Mutating an antibody Fv against an Alteromonadales transcriptional regulator

Target sequence: MSPEFKKCVAAAGGTQKQLAEKLGITEQAVGKWKNKKIPVMRSIEIERVLGIDRSILRPDIYHANKDVA

Starting Fv: VH: EVQLEESGPELVKPGASVKISCKASGYTLTDYLMNWLRQKPGQGLEWIGWVLGDITIYNEKFKDKATLTADTSSSIVYMHLSSLTSDDNAVYFCTRLNRRAGLDYWGEGTLLTVSS VL: DILMTQTPLSLPVSLGDQASISCRSSQSLLNAIGNSKLEWYLQKPGQSPTLLIYKASNRYSGVPDRFSGSGSGTDFTLKISRVEAEDLGVYYCFQTLKFPDTFGAGTKLEVK

The two are predicted to dock like this:
């Protein structure tokens, strides 16, 4: 189980079911991420819903950006 | 300084296609989602979709109308609109999503006129 | 899709008045860390929209402090404490919690 997946589960309330419920998808769909990279679209949704910086979820794609607001 | 420069106004015939461009300067294109919006004359704003490199998400309403692409080496994003009708008459905006705030920089808009 | 309902659709004011614009979402915009994913934009006549408020209440850089946003969940308000001529135009609320991202229909702020 990847560190980033564990972080998503913890932020959602501690279970894969809670993660699935907060994202509006099935627990089966969430379960596919355990041993794989989180899909790029889902990293954006997770950032919006759970507040986890998407560069933590997909560091191979994103650089950490500072707030510019 | 961040700037988004859209291509100029387009006048086209029904059934044609058009490709609108948005050149981004002052930042690395792949650090931000680049969005396209539509505003019909006298109407509000509609979100069309966004592009990040070769990854795209579309509002389902526009899935068969718009195709978004990016040329990261030239820092340009494109929107291709197909099978144009007068229903497509609008101003089209490109805008950058600041993920910690919102749509912080906007192009000037591209006026599309589909003549009969 | 999340429906965004703005009221009023037209708001005539005298310069110097306070203005209050409402936005209601069909679903809660509150995320798991307590931020409401609601933004306010102003489109002045003949111009592109500009960002005013993000996360319901945070003013974007350079936005005058006469603009304030409030609300959480489903009910949001934008207030302008003293309307100036440069504030005239159409105000939009915008949600970014759930795909597809959606705007309200707009509120036109205009002089009586």
């Amino acid at each position: 189980m990847s560190p980033e997946f564990k972080k998503c589960v913890a932020a959602a309330g501690g279970t894969q079911k809670q993660l699935a419920e907060k994202l509006g998808i099935t627990e089966q769909a969430v379960g596919k991420w355990k041993n794989k990279k989180i899909p790029v679209m889902r990293s954006i949704e997770i950032e919006r819903v759970l507040g986890i910086d998407r560069s933590i979820l997909r560091p191979d794609i994103y650089h950490a950006n500072k707030d510019v607001a | 300084e961040v700037q988004l420069e859209e291509s100029g106004p387009e006048l086209v015939k029904p059934g044609a296609s058009v490709k609108i461009s948005c050149k981004a300067s002052g930042y690395t294109l792949t650090d931000y989602l680049m969005n396209w919006l539509r505003q019909k004359p006298g109407q509000g704003l509609e979100w069309i979709g966004w592009v990040l490199g070769d990854i795209t998400i579309y509002n389902e309403k526009f899935k068969d109308k718009a195709t978004l692409t990016a040329d990261t080496s030239s820092s340009i994003v494109y929107m291709h609109l197909s099978s144009l009708t007068s229903d497509d008459n609008a101003v089209y905006f490109c805008t950058r999503l600041n993920r910690r705030a919102g749509l912080d920089y906007w192009g000037e808009g591209t006026l599309l006129t589909v003549s009969s | 899709d999340i429906l965004m309902t703005q009221t009023p659709l037209s708001l005539p004011v005298s310069l110097g008045d306070q203005a209050s614009i409402s936005c209601r979402s069909s679903q809660s915009l509150l995320n798991a860390i307590g931020n409401s994913k609601l933004e306010w934009y102003l489109q002045k006549p003949g111009q592109s929209p500009t960002l005013l408020i993000y996360k319901a209440s945070n003013r974007y850089s350079g936005v005058p402090d006469r603009f304030s946003g409030s609300g959480s969940g489903t009910d949001f308000t934008l207030k302008i404490s003293r309307v100036e001529a440069e504030d005239l135009g159409v105000y939009y609320c915008f949600q970014t919690l759930k795909f597809p991202d959606t705007f309200g229909a707009g509120t036109k702020l205009e002089v009586k």

The site spans the target's helical stretch from Val40 to Leu50, nearby Asp53 and Arg54, and the tail from Ile61 to Ala69. Antibody residues are marked heavy or light and numbered sequentially along each chain. All structures and binding effects are computed from modelled interfaces, not measured. Each design is compared with the parent sequence, the best so far.

1. Heavy Asp31 (CDR-H1) grazes target Arg54, His63 and Asn65, while light Asn31 (CDR-L1) hydrogen-bonds to target Arg48's backbone and packs against Val49. Are heavy Asp31→Tyr and light Asn31→Trp together likely to hurt binding? Result: Yes, severely, the prediction says. No reliable pose emerges, and neither mutation can be singled out.

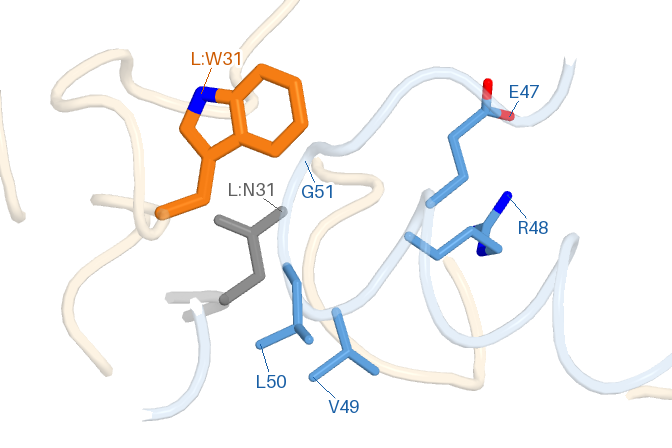
Light Asn31→Trp beside target Glu47 to Gly51, with the old side chain gray, the new orange and the target blue. The close-ups each come from a single predicted structure, whose polar contacts are dashed; the discussion ignores those that don't recur across predictions.

2. Does the antibody attach better with light Asn31→Val, replacing the amide that bonds to target Arg48? Result: No, predicted attachment is far weaker. The pose is uncertain, perhaps because valine's side chain cannot hydrogen-bond.

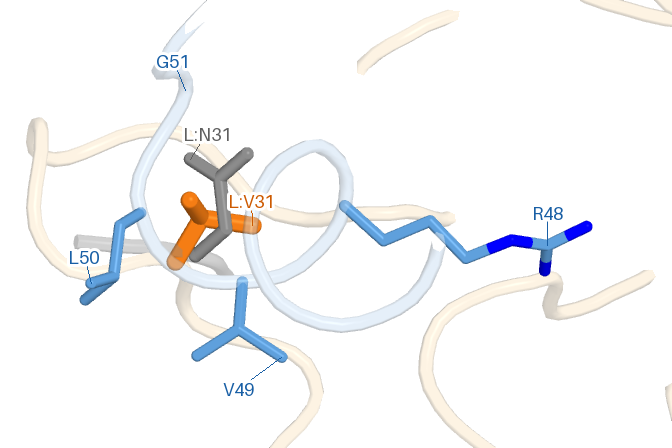
Light Asn31→Val beside target Arg48 to Gly51.

3. Would light Asn31→Leu, at that same contact with target Arg48 and Val49, make binding worse or better? Result: Far worse in the model, with no dependable pose. Leucine is close to asparagine in size, suggesting that this parent relies on the polar group.

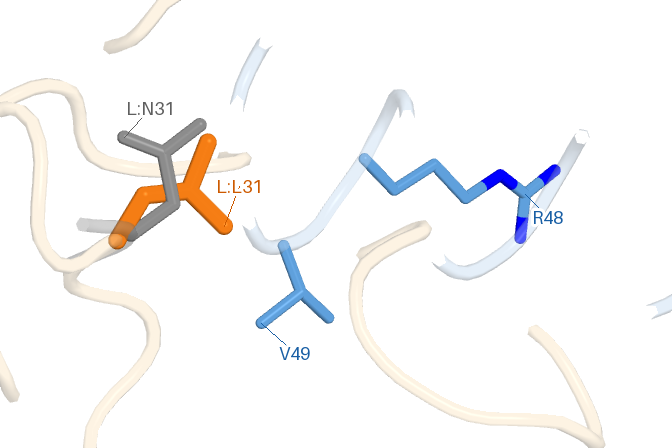
Light Asn31→Leu near target Arg48 and Val49, overlaid on the parent's pose.

4. Heavy Asn98 (CDR-H3) only brushes target Val68. Is Asn98→Asp likely to hurt? Result: Yes, predicted binding drops. The aspartate finds no stable contact, and light Tyr54 and Tyr60 lose target Ala69. Negative charge may suit this tail poorly, given target Asp67.

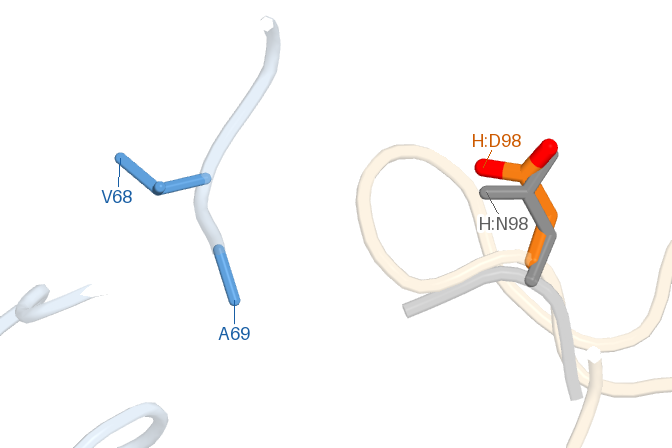
Heavy Asn98→Asp near target Val68 and Ala69.

5. Does light Asn31→Phe, putting a ring where the amide meets target Arg48 and Val49, improve attachment? Result: No, modelled attachment is much poorer. Again no trustworthy pose appears, so the parent sequence stays.

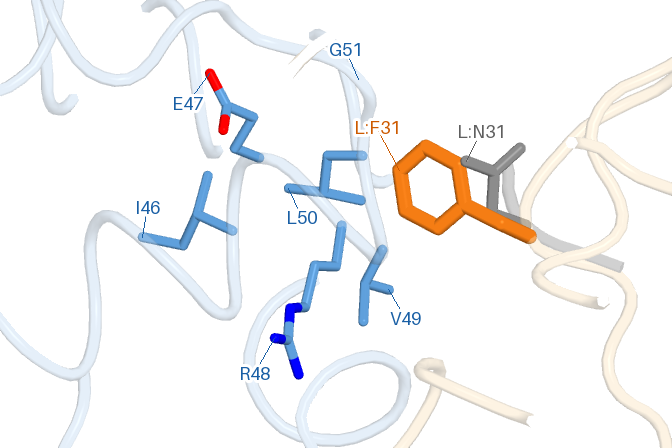
Light Asn31→Phe near target Ile46 to Gly51, overlaid on the parent's pose.

6. Heavy Asp31 barely reaches target Arg54, His63 and Asn65. Would Asp31→His make binding worse or better? Result: Better, by prediction, and this becomes the parent sequence. The histidine packs against and hydrogen-bonds to target His63. Heavy Leu33 gains target Arg54, and heavy Asn98 and Arg99 gain Asp67, so the benefit may be spread across several contacts.

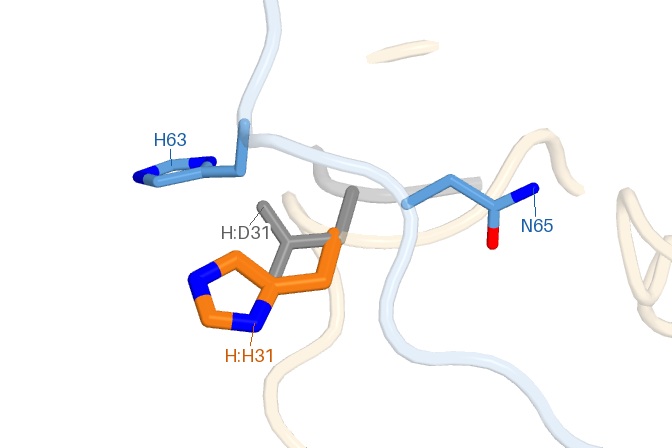
Heavy Asp31→His with target His63 and Asn65.

7. Heavy Leu52 (CDR-H2) rests against target Tyr62. Is Leu52→Tyr likely to hurt? Result: Yes, the modelled interaction weakens. The tyrosine reaches target Ile61 as well as Tyr62, but the pose shifts. Heavy His31 loses target His63 and heavy Tyr32 loses its bond to Asp67, which may outweigh the added packing.

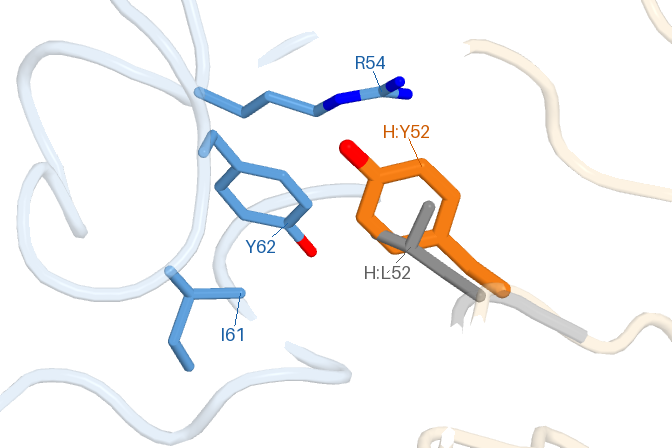
Heavy Leu52→Tyr with target Arg54, Ile61 and Tyr62.

8. Heavy Leu33 (CDR-H1) packs against target Ile44 and Arg54, and light Tyr60 (CDR-L2) against target Ala69. Do heavy Leu33→Asp and light Tyr60→Leu improve attachment? Result: Yes, predicted attachment improves, and both enter the parent sequence. Heavy Asp33 forms a salt bridge with target Arg54, light Leu60 hardly reaches Ala69, and heavy His31 loses its hydrogen bond to His63. The charge pairing is a plausible cause, but neither mutation is tested alone.

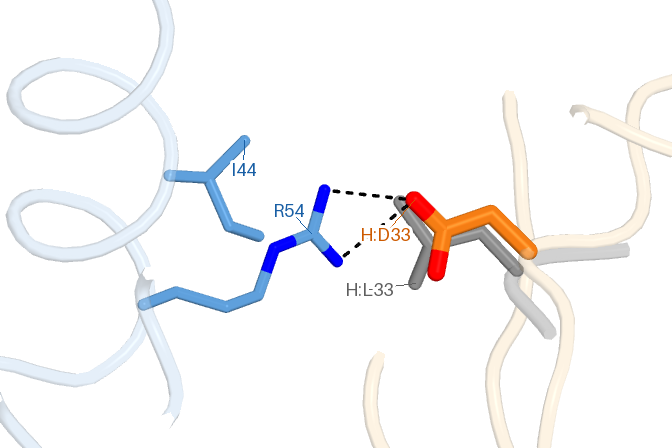
Heavy Leu33→Asp with target Ile44 and Arg54.

9. Heavy Arg99 (CDR-H3) makes salt bridges with target Glu47 and Asp53, hydrogen-bonds with His63 and Asp67, and packs against Asn65 and the like-charged Arg54. Would Arg99→Ser be worse or better? Result: Worse, as modelled. Serine only skims target Glu47, Arg54 and Asn65. Heavy Arg100 picks up target Asp53, apparently too little to replace the lost network.

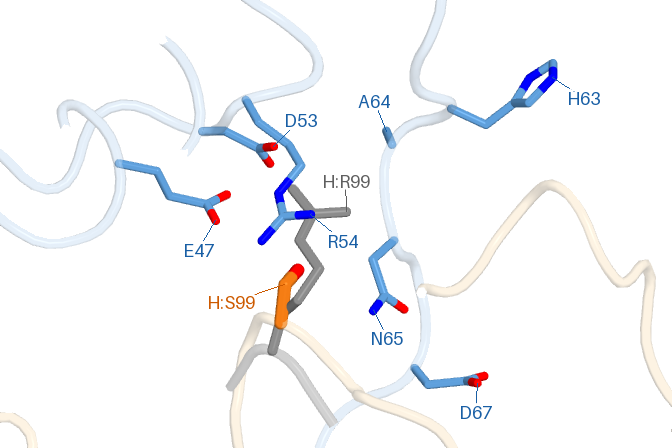
Heavy Arg99→Ser with target Glu47, Asp53, Arg54 and His63.

10. Heavy His31 now just packs against target His63. Is the reversion His31→Asp likely to hurt? Result: No, predicted binding stays about level, and the parent is kept. The aspartate grazes target Lys66 and Asp67, and a few hydrogen bonds to the tail disappear elsewhere. Histidine may matter less now that its own bond is gone.

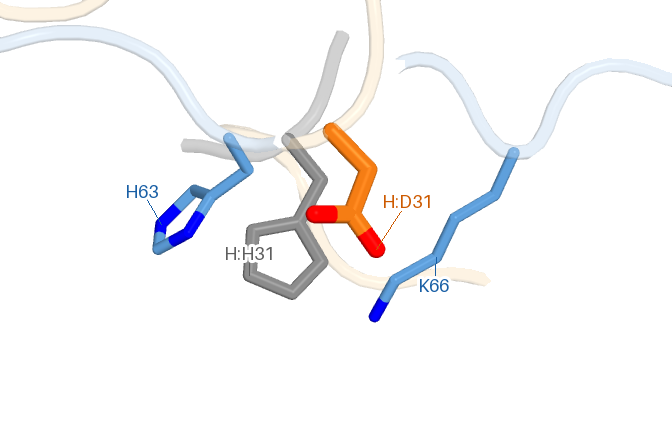
Heavy His31→Asp near target His63 and Lys66.

11. Light Asn31 still meets target Arg48's backbone and Val49. Does Asn31→Leu improve attachment in this parent? Result: No, it is predicted to attach about as before, and the asparagine stays. Leucine packs against target Gly51, while heavy-chain contacts move from Asp67 toward Asn65. Unlike in design 3, the amide is dispensable, perhaps because the mutations since adopted secure the pose.

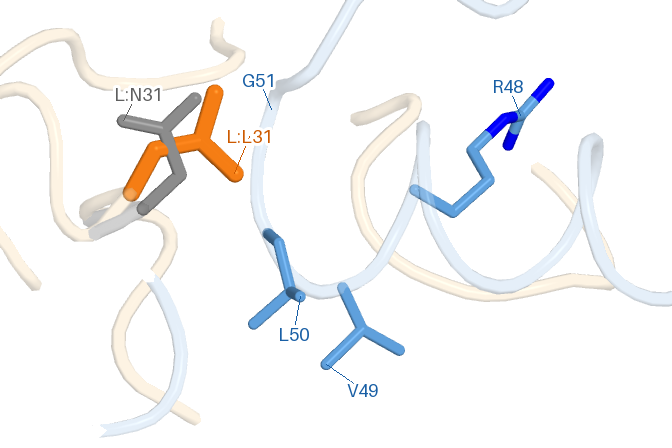
Light Asn31→Leu near target Arg48 to Gly51, with the parent overlaid on the new pose.

12. Would heavy Arg99→Leu, at the residue bridging target Glu47 and Asp53, be worse or better? Result: Worse, the model says. Leucine keeps only the packing against target Arg54, and neighbouring bonds to the tail vanish. Hydrophobic bulk seems a poor substitute for arginine's polar contacts.

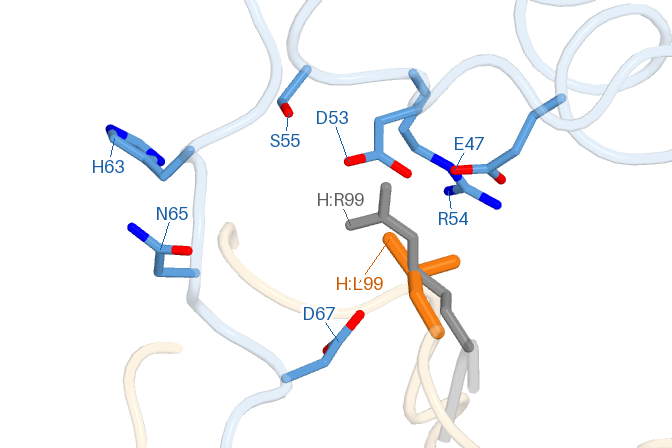
Heavy Arg99→Leu with target Glu47, Asp53, Arg54 and His63.

13. Heavy Leu52 still lies against target Tyr62. Is Leu52→Tyr likely to hurt in this parent? Result: No, it is predicted to help, and it joins the parent sequence. The tyrosine packs against target Tyr62 without the losses of design 7. The mutations from design 8 may let the ring fit, though the contacts alone do not explain the gain.

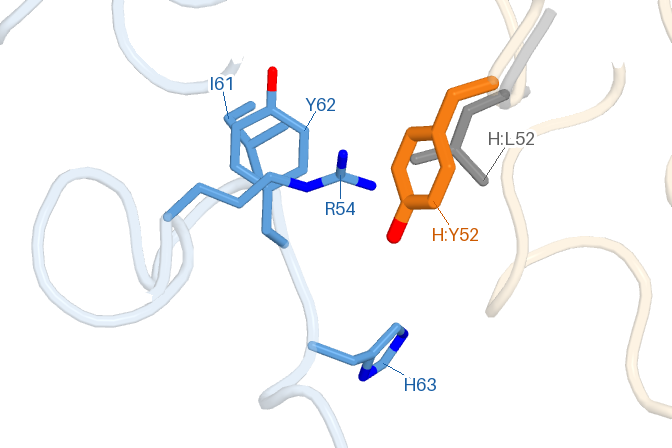
Heavy Leu52→Tyr with target Arg54, Ile61, Tyr62 and His63.

14. Heavy His31 packs against target His63, while light Ser36 (CDR-L1) has no lasting contact. Do heavy His31→Asn and light Ser36→Ala improve attachment? Result: No, computed attachment is about the same, and neither is kept. The asparagine barely meets target His63, the alanine makes no steady contact, and heavy Tyr32 loses its bond to target Asp67.

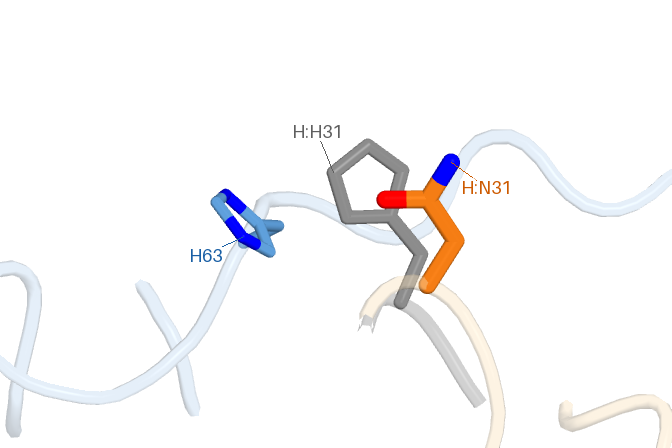
Heavy His31→Asn near target His63.

15. Would heavy His31→Asn alone, replacing the ring against target His63, be worse or better? Result: Neither, by prediction, so histidine stays. The asparagine brushes target Asp67, and heavy Tyr32 again loses its bond. This position seems tolerant here, and light Ser36→Ala apparently made little difference.

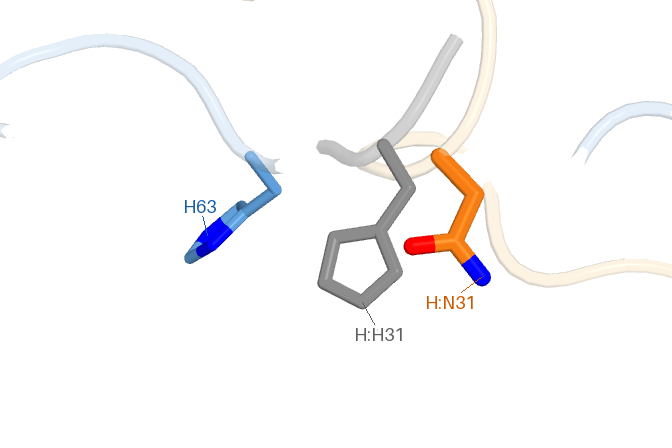
Heavy His31→Asn on its own, near target His63.

16. Heavy Arg99 pairs with target Glu47 and Asp53 and bonds to the tail. Is Arg99→Lys likely to hurt? Result: Yes, predicted binding falls. Lysine keeps both salt bridges but loses the hydrogen bonds with target His63 and Asp67. Charge alone seems insufficient, since arginine's broad guanidinium group can serve more partners at once.

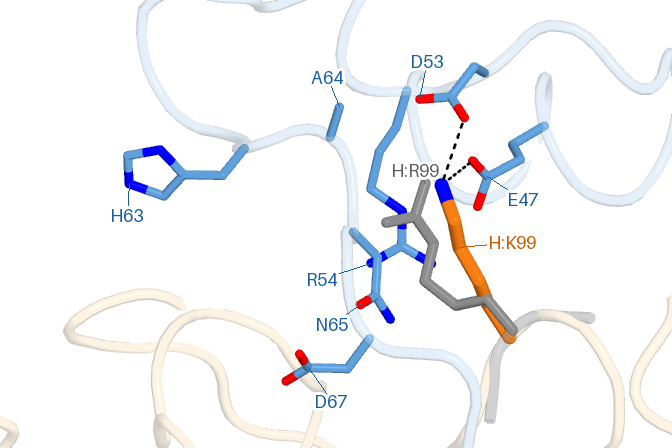
Heavy Arg99→Lys with target Glu47, Asp53, His63 and Asp67.

The best overall is design 13, carrying heavy Asp31→His, Leu33→Asp and Leu52→Tyr with light Tyr60→Leu. It is predicted to bind far better than the start, through a confidently modelled interface.

Final Fv: VH: EVQLEESGPELVKPGASVKISCKASGYTLTHYDMNWLRQKPGQGLEWIGWVYGDITIYNEKFKDKATLTADTSSSIVYMHLSSLTSDDNAVYFCTRLNRRAGLDYWGEGTLLTVSS VL: DILMTQTPLSLPVSLGDQASISCRSSQSLLNAIGNSKLEWYLQKPGQSPTLLIYKASNRLSGVPDRFSGSGSGTDFTLKISRVEAEDLGVYYCFQTLKFPDTFGAGTKLEVK

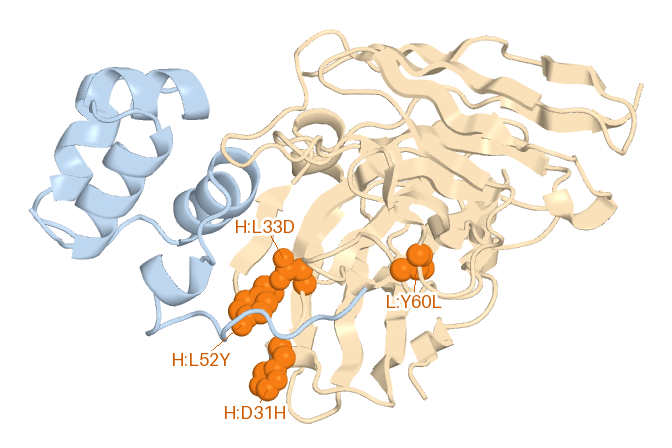
The final complex, with the target pale blue, the antibody pale orange and the mutated side chains as orange spheres.

What does this target want? The predictions favor complementary charges: arginine at heavy 99 for target Glu47 and Asp53, and aspartate at heavy 33 for target Arg54, though the latter is tested only alongside light Leu60. They favor tyrosine at heavy 52 against target Tyr62 once that pair is present. Histidine at heavy 31 helps early but later proves replaceable, and asparagine is the safest choice at light 31.

The favored model also keeps contacts never mutated here. Hydrophobic heavy Trp50, Ile55 and Ile57 cover target Ile44, Val40 and Met41, and light Asp101 pairs with target Arg48.

The predictions argue against serine, leucine or lysine at heavy 99, aspartate at heavy 98, and hydrophobic residues at light 31 in the starting antibody. They also favor retesting a rejected mutation after the parent sequence changes.